Mutating a minibinder against a Sphingobium helix-turn-helix protein

Target, a helix-turn-helix protein from an unclassified Sphingobium, possibly a single domain of it: MTRPISTDARHEHFAYCVQLFGGTTAFSRRLGIDERAIRRFINGERPIGDRLLEDTAKALRLLIAEATKAEEQIAAILQGSPTDPS

Starting binder, 94 residues: MSKSSRRKQLRQILKILQRILKIYQLLKFELLKNGSNVSDSQKKELAAKFKAAQKLSIKLEKKDANGNASIDDYKEFDEAVRELREAIESIASS

The predicted pose of the binder on its target:
Amino acid sequence: MTRPISTDARHEHFAYCVQLFGGTTAFSRRLGIDERAIRRFINGERPIGDRLLEDTAKALRLLIAEATKAEEQIAAILQGSPTDPS
Amino acid sequence: MSKSSRRKQLRQILKILQRILKIYQLLKFELLKNGSNVSDSQKKELAAKFKAAQKLSIKLEKKDANGNASIDDYKEFDEAVRELREAIESIASS
């Protein structure tokens, strides 16, 4: 009624982020958040506040930088592979 | 020279690219959620590039499982993943 931004969207987004980090334990290690607390956020037992989302976004930027570097390494590996049929 | 080892290496590359694609999907979600000035045209471009990369992911996975995947198939998927990142970065920098 006074919350047009969906709380379900925040929980769904957060749960998806946790999976991208490799699950609750991996997320806990990367962000320093207790695993039980993470499960409560995912299950909707605790509200997803702006601070948690901002901390998650910061960790995601690092993960994205890691992903970009990994893609560049893959490109180099694939570029070194011959496409020549012989 | 181990064909099993090369196939395992390429399968690992497939899995890494698939994870990167999921990470870029999340980056797209964060970009749109933060209230960035993203036009309808830019949203359509992102959706199209994401769908293209997803189709290549599924296609390559099937080819890899069947032993029919070539190095060019992996390059095509890698290129689609890179193009998606570049599109996201272009919007984020605007």
């Amino acid at each position: 009624m006074t919350r047009p931004i969906s709380t379900d969207a925040r929980h769904e987004h957060f749960a998806y982020c946790v999976q991208l980090f490799g699950g609750t334990t991996a997320f806990s290690r990367r962000l320093g958040i207790d695993e039980r607390a993470i499960r409560r956020f995912i299950n909707g037992e605790r509200p997803i506040g702006d601070r948690l989302l901002e901390d998650t976004a910061k960790a995601l930027r690092l993960l994205i930088a890691e992903a970009t570097k990994a893609e560049e390494q893959i490109a180099a590996i694939l570029q070194g592979s011959p496409t020549d049929p012989s | 020279m181990s064909k099993s080892s090369r196939r395992k290496q390429l399968r690992q590359i497939l899995k890494i690219l698939q994870r990167i694609l999921k990470i870029y999907q999340l980056l797209k979600f964060e970009l749109l959620k933060n209230g960035s000035n993203v036009s309808d045209s830019q949203k359509k471009e992102l959706a199209a590039k994401f769908k293209a990369a997803q189709k290549l992911s599924i296609k390559l996975e099937k080819k890899d499982a069947n032993g029919n995947a070539s190095i060019d198939d992996y390059k095509e998927f890698d290129e689609a993943v890179r193009e998606l990142r570049e599109a996201i970065e272009s919007i984020a920098s605007s």

The site lies on the target's helices, around His13, Tyr16 and Leu20 and along the stretch from Leu60 to Leu78. It is largely nonpolar, with a negative charge at target Glu71, and the binder meets it with helices 1 and 3. All structures and binding effects here are computed predictions, and none is an experimental finding.

Each candidate is made from the parent, the best design so far, and compared with it. Residues belong to the binder unless identified as the target's.

What happens with I20N, I23S and Y24L? In helix 1, Ile20 rests against target Ala67 and Glu71, Ile23 against target Leu63 and Ile64, and Tyr24 hydrogen-bonds to target Thr68.

Prediction: The candidate ranks far lower, with no reliable bound arrangement, and the parent stays. Polar side chains probably suit this nonpolar surface poorly, though the three mutations cannot be judged separately.

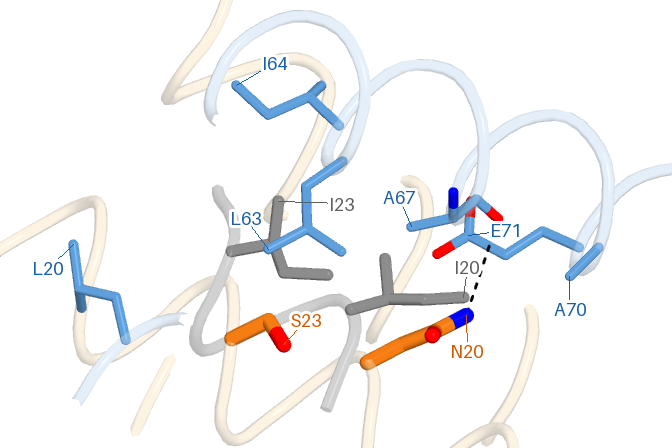
I20N and I23S near target Leu63, Ile64, Ala67 and Glu71, with old side chains gray, new ones orange and target residues blue. Throughout, dashed lines are the polar contacts of just the one model drawn; the text follows the consensus of the predictions, so the two can differ.

How do I16D and S41A fare? Ile16, in helix 1, lies against target Ile74, while Ser41, in helix 2, has no lasting contact with the target.

Prediction: The pair is expected to enhance affinity, and this candidate becomes the parent. Asp16 only grazes target Ile74 and Ala41 stays clear of the target, so the contacts do not explain the gain.

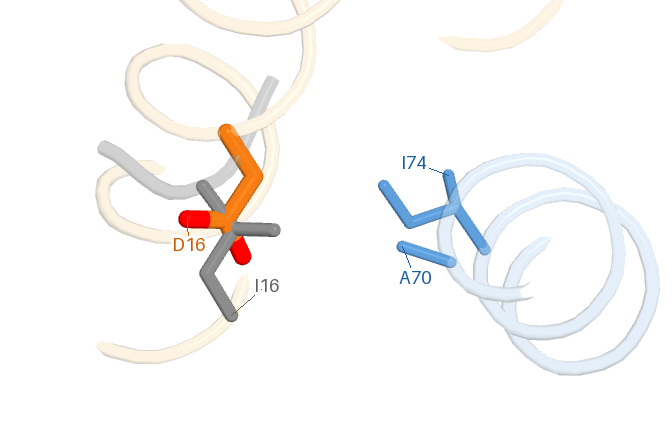
I16D beside target Ala70 and Ile74.

What follows from I13L, I71S and R85D? Ile13, in helix 1, touches target Ile74 and Leu78. In helix 3, Ile71 also meets target Leu78, and Arg85 leans on target Thr68 while forming a salt bridge with target Glu71.

Prediction: The effect is strongly negative, with no dependable placement of the binder. Aspartate at 85 would replace attraction to target Glu71 with repulsion, a plausible cause, although altered packing around target Leu78 may contribute. The parent is kept.

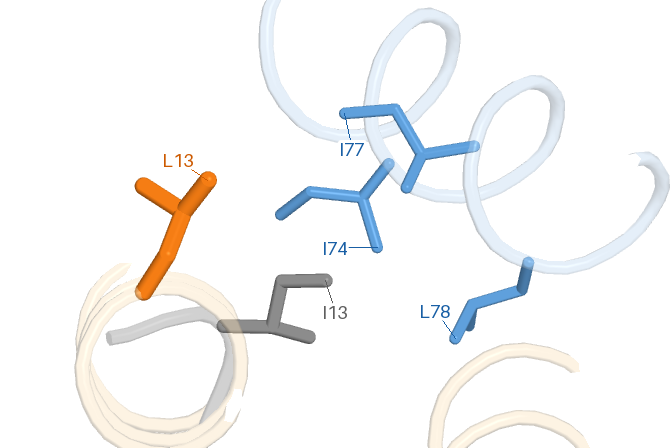
I13L, laid onto the parent's pose, with target Ile74, Ile77 and Leu78.

How does the binder respond to K75R and D78E in helix 3? Lys75 touches target Leu78. Asp78 sits against target Glu71, Ala75 and Leu78, close to the glutamate's like charge.

Prediction: The ranking is essentially unchanged, so neither mutation is adopted. Arg75 adds hydrogen bonds to the backbone of target Leu78 and Ser81, while Glu78 loses target Leu78 and remains near target Glu71. Gains and losses may cancel.

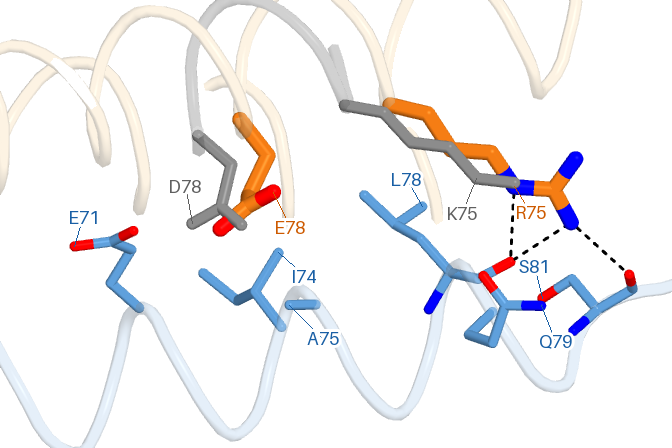
D78E and K75R with target Glu71, Ala75, Leu78 and Ser81.

What do R6A and L17V do in helix 1? Arg6 brushes target Pro82 and Thr83, and Leu17 packs against target Ile74.

Prediction: Expected affinity is much lower, no bound position is well supported, and the parent stands. Valine is shorter than leucine and less favorable in a helix, which could matter here, but R6A is not excluded.

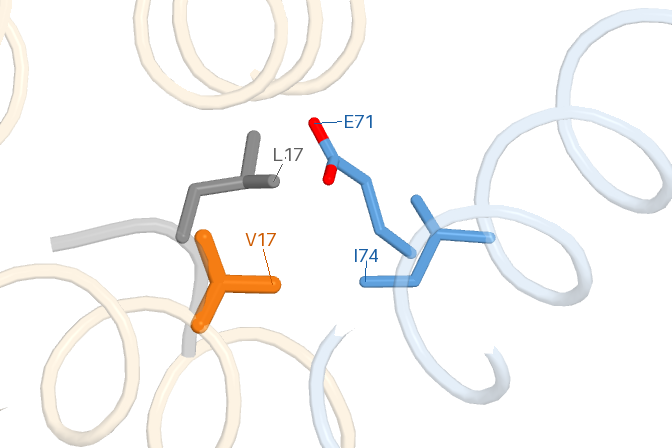
L17V near target Glu71 and Ile74.

Where do Y24E and R82K rank? Tyr24 hydrogen-bonds to target Thr68, and Arg82, in helix 3, packs against target Glu71 and forms a salt bridge with it.

Prediction: They rank about level with the parent, which is retained. Glu24 makes no lasting contact, and Lys82 touches target Glu71 without the salt bridge. Neither polar interaction appears essential in this design.

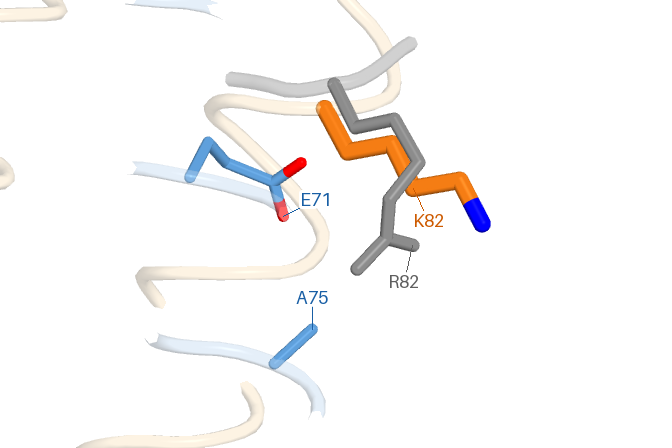
R82K with target Glu71 and Ala75.

What is the effect of F29E and E30M, further along helix 1? Phe29 has no stable target contact, and Glu30 now only skims target His13.

Prediction: This candidate is superior by the score and takes over as parent. Neither new residue holds a steady contact, so the interface offers no direct explanation. One possibility is that the helix benefits from a polar residue at 29 and a nonpolar one at 30.

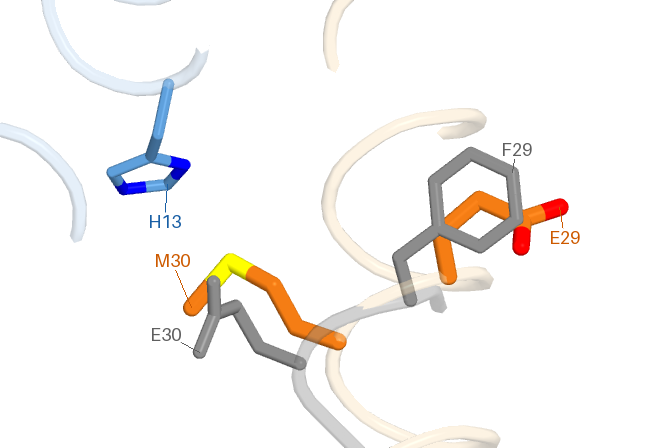
E30M and F29E near target His13.

How do L26R and Y74V compare with this parent? Leu26, in helix 1, nestles among target Tyr16, Leu20 and Leu60. Tyr74, in helix 3, lies on target Leu78.

Prediction: The pair is expected to reduce affinity and is dropped. Arg26 hydrogen-bonds to target His13 and keeps target Tyr16 and Leu20, but Met30 takes over the contact with target Leu60. Val74 still reaches target Leu78. A charge in a nonpolar patch may be costly, as may the smaller side chain at 74.

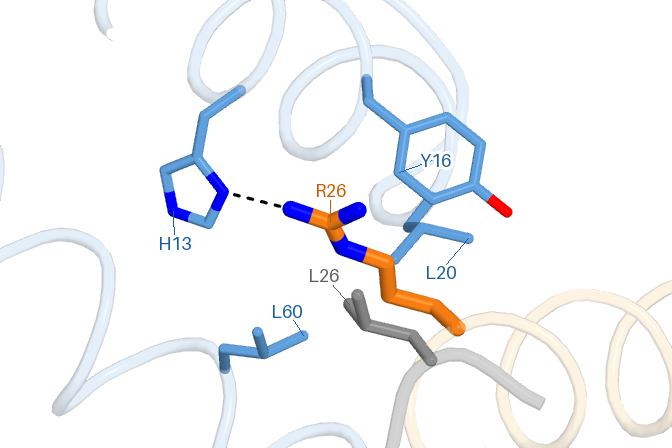
L26R among target His13, Tyr16, Leu20 and Leu60.

What comes of Y24F, N34F and F50K? Tyr24 hydrogen-bonds to target Thr68, including its backbone. Neither Asn34 in helix 1 nor Phe50 in helix 2 engages the target.

Prediction: The effect is positive, and all three mutations pass into the new parent. Phe34 spreads over target Ala9, Glu12, His13 and Tyr16, Phe24 rests on target Ala67, and Lys50 makes no contact. Met30 now meets target His13 and Tyr16, and Leu27 meets target Leu20, while Arg19, Ile23 and Leu26 give up some contacts. Broader nonpolar coverage of the target's first helix is a likely reason, though no mutation is tested alone.

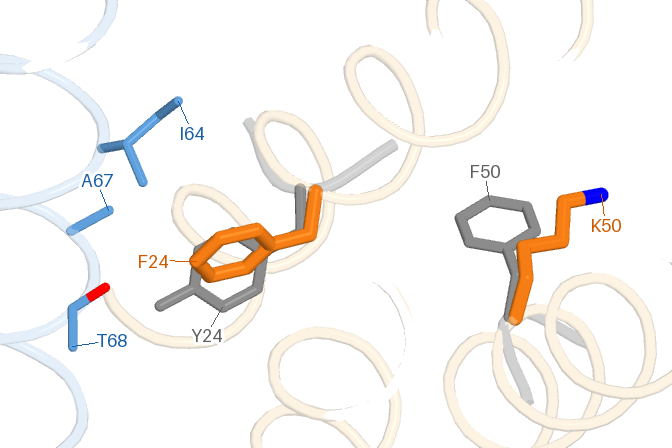
Y24F and F50K, with the old binder laid onto the new pose, and target Ile64, Ala67 and Thr68.

What happens with F34M, D78E and R85D? Phe34 covers the patch from target Ala9 to Tyr16. Asp78 touches target Ala75 and Leu78 near target Glu71, and Arg85 bridges to that glutamate beside target Thr68.

Prediction: The candidate is far inferior by the score and lacks a trustworthy bound arrangement, so the parent remains. As with the earlier R85D candidate, repulsion from target Glu71 is a suspect, here confounded with loss of the aromatic ring at 34.

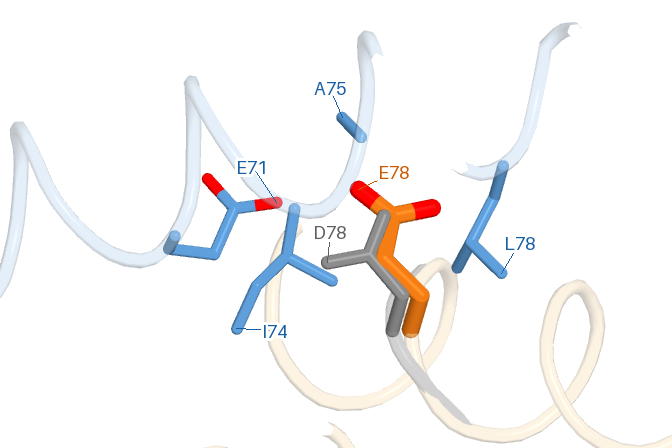
D78E, laid onto the parent's pose, with target Glu71, Ile74, Ala75 and Leu78.

How do L10K, I20V and D78E fare? Leu10, in helix 1, grazes target Leu78, Ile20 presses on target Ala70 and Glu71, and Asp78 sits on target Ala75 and Leu78.

Prediction: Computed affinity is lower, and the parent is kept. Lys10 loses touch with the target, Val20 makes only glancing contacts, and Glu78 keeps the aspartate's partners. Arg82 loses its salt bridge, and Phe34 loses target Tyr16. Since D78E appeared earlier in a neutral pair, thinner packing at 20 or 10 seems the likelier cause.

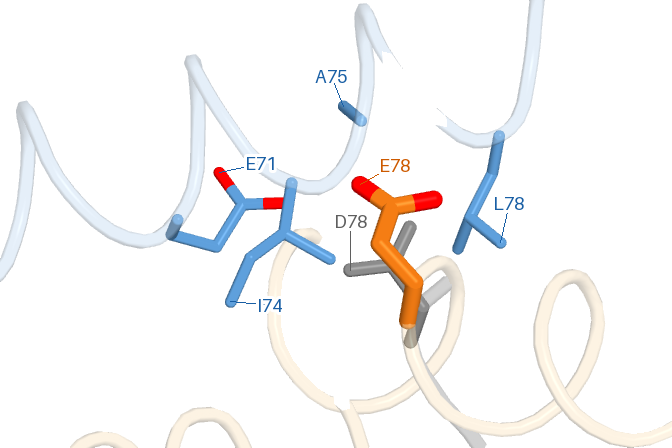
D78E beside target Glu71, Ile74, Ala75 and Leu78.

What do N37G and D78H do? Asn37 is a loop residue with no steady target contact, and Asp78 lies near the like charge of target Glu71.

Prediction: The candidate ranks lower and is set aside. His78 hydrogen-bonds to target Glu71 and keeps target Ala75 and Leu78, but Phe24 comes away from target Ala67. The bulkier ring might shift the binder, or glycine might loosen the loop. Removing the like charge brings no net benefit in this pair.

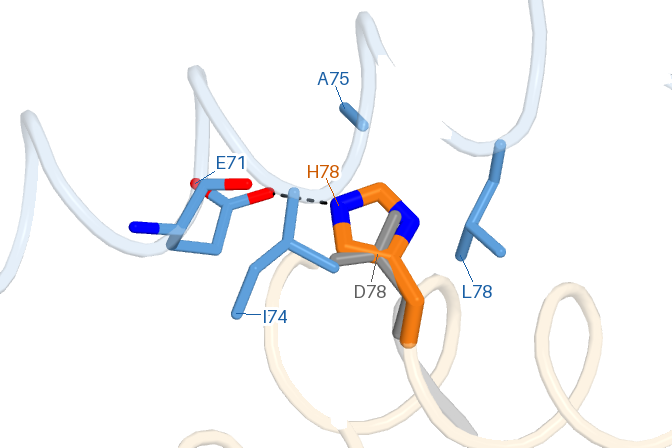
D78H with target Glu71, Ile74, Ala75 and Leu78.

What is the effect of I23G and E29A? Ile23 sits among target Leu20, Leu63 and Ala67, and Glu29 now lies against target Tyr16.

Prediction: These mutations are expected to reduce affinity sharply, and the parent stays. Gly23 scarcely reaches target Leu20, and Ala29 only brushes target Tyr16. Glycine probably leaves a gap where isoleucine spanned two target helices and may also weaken helix 1, though E29A could share the cost.

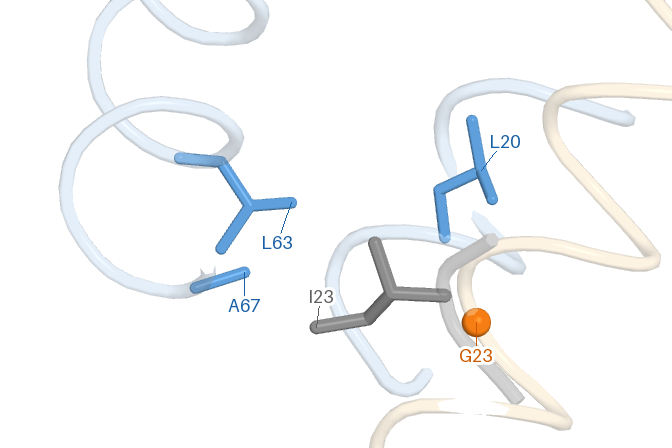
I23G with target Leu20, Leu63 and Ala67.

How do K44G, G67N and I91V rank? They lie in helix 2, a loop and helix 3, respectively, and none of the original residues contacts the target steadily.

Prediction: The effect is neutral, and the parent is unchanged. The replacements also stay off the target, which probably explains the tolerance. Met30 picks up target Cys17 without evident benefit.

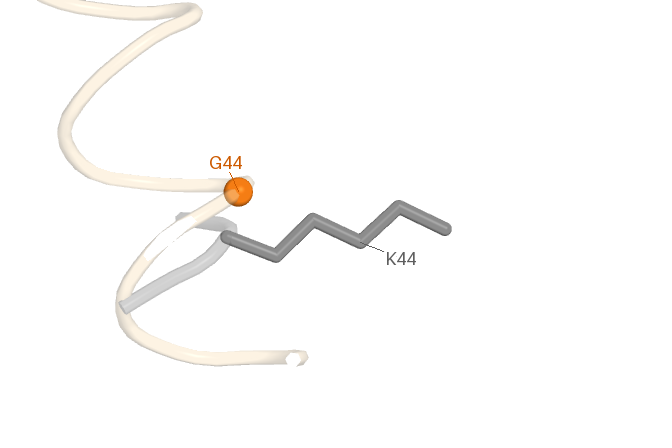
K44G, with no target residue close enough to be drawn.

What follows from F24Y, M30A and F34N? Phe24 touches target Ala67, Met30 lies across target His13, Tyr16 and Leu20, and Phe34 covers target Ala9, Glu12, His13 and Tyr16.

Prediction: Modelled affinity is much lower, so the parent stands. Tyr24 keeps target Ala67 and regains its hydrogen bond to target Thr68, but Ala30 and Asn34 hold no contacts. Leu27 also loses target Leu20, and Lys33 its salt bridge to target Glu12. The loss is most readily attributed to uncovering the target's first helix.

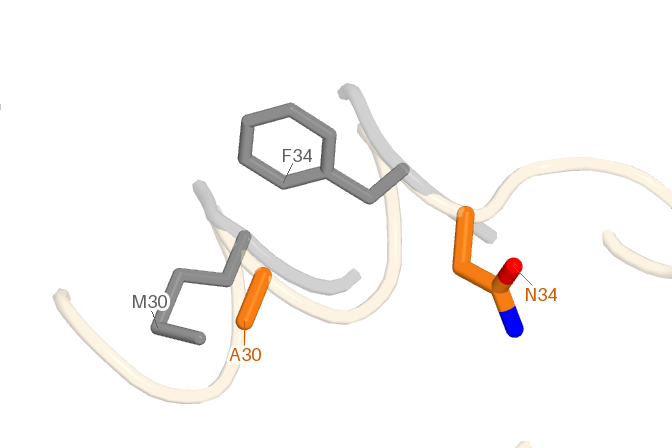
M30A and F34N, with the old binder laid onto the new pose and no target residue close enough to be drawn.

How does the binder respond to L17V and K33A? Leu17 packs against target Ile74. Lys33, in helix 1, lies along target Glu12 and Tyr16 and forms a salt bridge with the glutamate.

Prediction: The candidate ranks far lower and is discarded. Val17 still touches target Ile74, while Ala33 touches target His13 instead of the lysine's partners. Nearby packing rearranges, with Met30 losing target Tyr16 and Phe34 losing target Glu12. The missing lysine may unsettle this patch, but both L17V candidates fall steeply, so valine is also suspect.

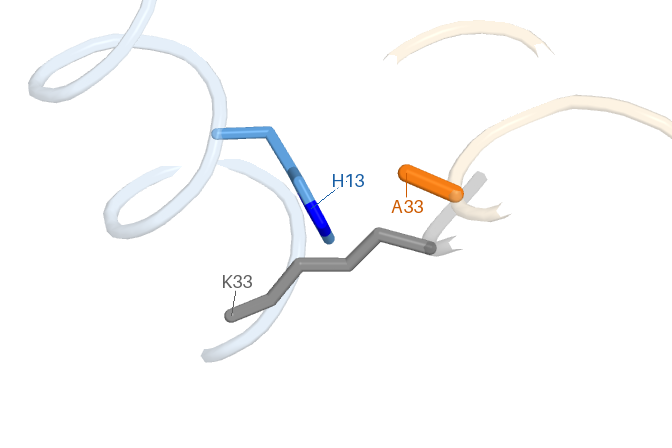
K33A, with the old binder laid onto the new pose, near target His13.

What comes of L10M, F24Y and V81F? Leu10 grazes target Leu78, Phe24 rests on target Ala67, and Val81, in helix 3, just reaches target Glu71.

Prediction: The effect is strongly negative, with no convincing bound position, and the parent is retained. Earlier parents accommodated Tyr24, so crowding by the large ring at 81 is a reasonable guess, although there are no contacts to confirm it.

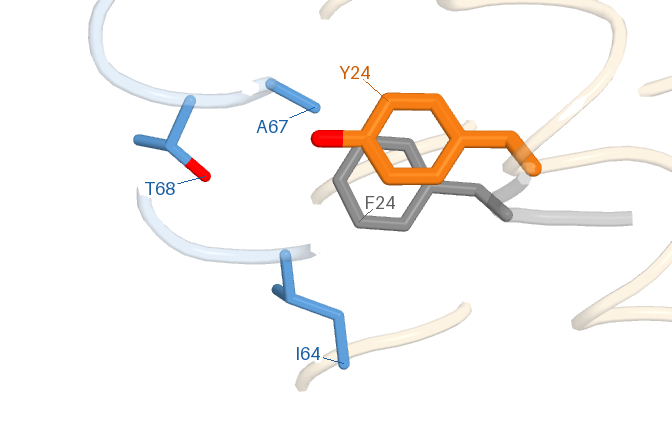
F24Y near target Ile64, Ala67 and Thr68.

Where do L26G and S70T rank? Leu26 now lies against target Gln19 and Leu20, and Ser70 is in a loop without target contacts.

Prediction: The score does not separate this candidate from the parent, which stays. Gly26 hardly touches target Leu20 and Thr70 makes no contact, while Met30 leaves target His13 for target Cys17 and Leu60. The flexible methionine may compensate. Leucine thus seems dispensable here, suggesting that the loss with L26R came from arginine itself or from Y74V.

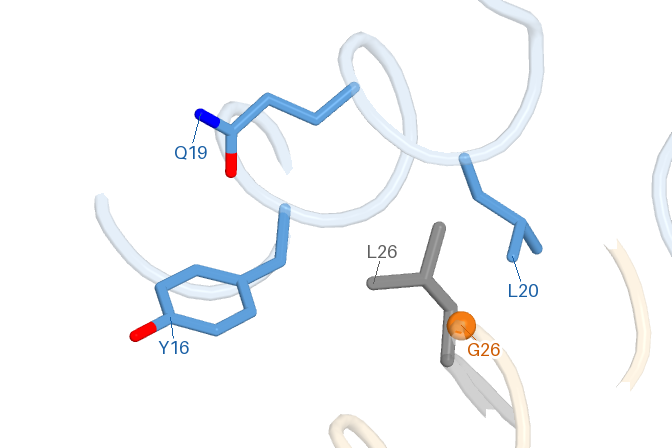
L26G with target Tyr16, Gln19 and Leu20.

What happens with K33Q and D78T? Lys33 pairs with target Glu12 and lies on target Tyr16, while Asp78 touches target Ala75 and Leu78 near target Glu71.

Prediction: The candidate is inferior by the score and is not adopted. Gln33 only skims target Glu12 and Tyr16, and Thr78 keeps target Ala75 alone. The lost salt bridge and packing plausibly outweigh any relief of repulsion from target Glu71.

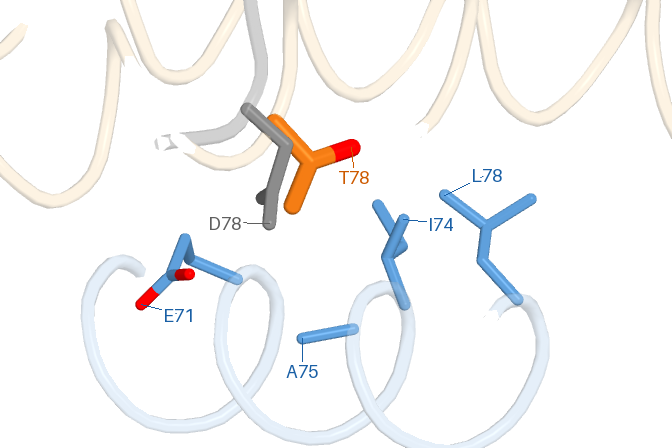
D78T with target Glu71, Ile74, Ala75 and Leu78.

The best design overall is the standing parent, carrying I16D, Y24F, F29E, E30M, N34F, S41A and F50K. It ranks far higher than the start, and its interface is predicted with confidence.

Final binder: MSKSSRRKQLRQILKDLQRILKIFQLLKEMLLKFGSNVSDAQKKELAAKKKAAQKLSIKLEKKDANGNASIDDYKEFDEAVRELREAIESIASS

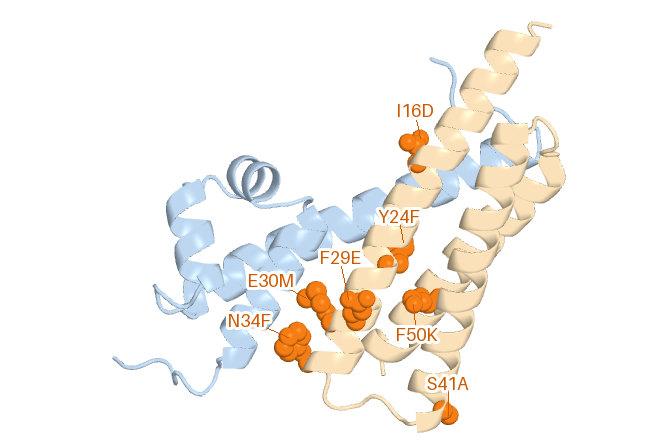
The whole final complex, with the target pale blue, the binder pale orange and side chains that differ from the start as orange spheres.

For this target, the predictions favor a long nonpolar face on helix 1, with the caveat that every mutation was tried in combination. Leu17 meets target Ile74, Ile20 meets target Ala70 and Glu71, and Ile23, Phe24 and Leu27 cover the surface formed by target Leu20, Leu63, Ile64 and Ala67. Further along, a flexible nonpolar side chain at 30 and an aromatic one at 34 cover target His13 and Tyr16. Positive side chains are favored opposite the target's glutamates: Lys33 at target Glu12, and Arg85 and Arg82 at target Glu71, although lysine is tolerated at 82. Tyr74, Lys75 and Asp78 enclose target Leu78.

The predictions argue against smaller or polar residues at 20 and 23, valine at 17, shrinking 30, 33 or 34, aspartate at 85, and possibly arginine at 26 or a bulky ring at 81. No candidate replacing Asp78 ranks higher, despite the like charge nearby, and the hydrogen bond from position 24 to target Thr68 appears unnecessary.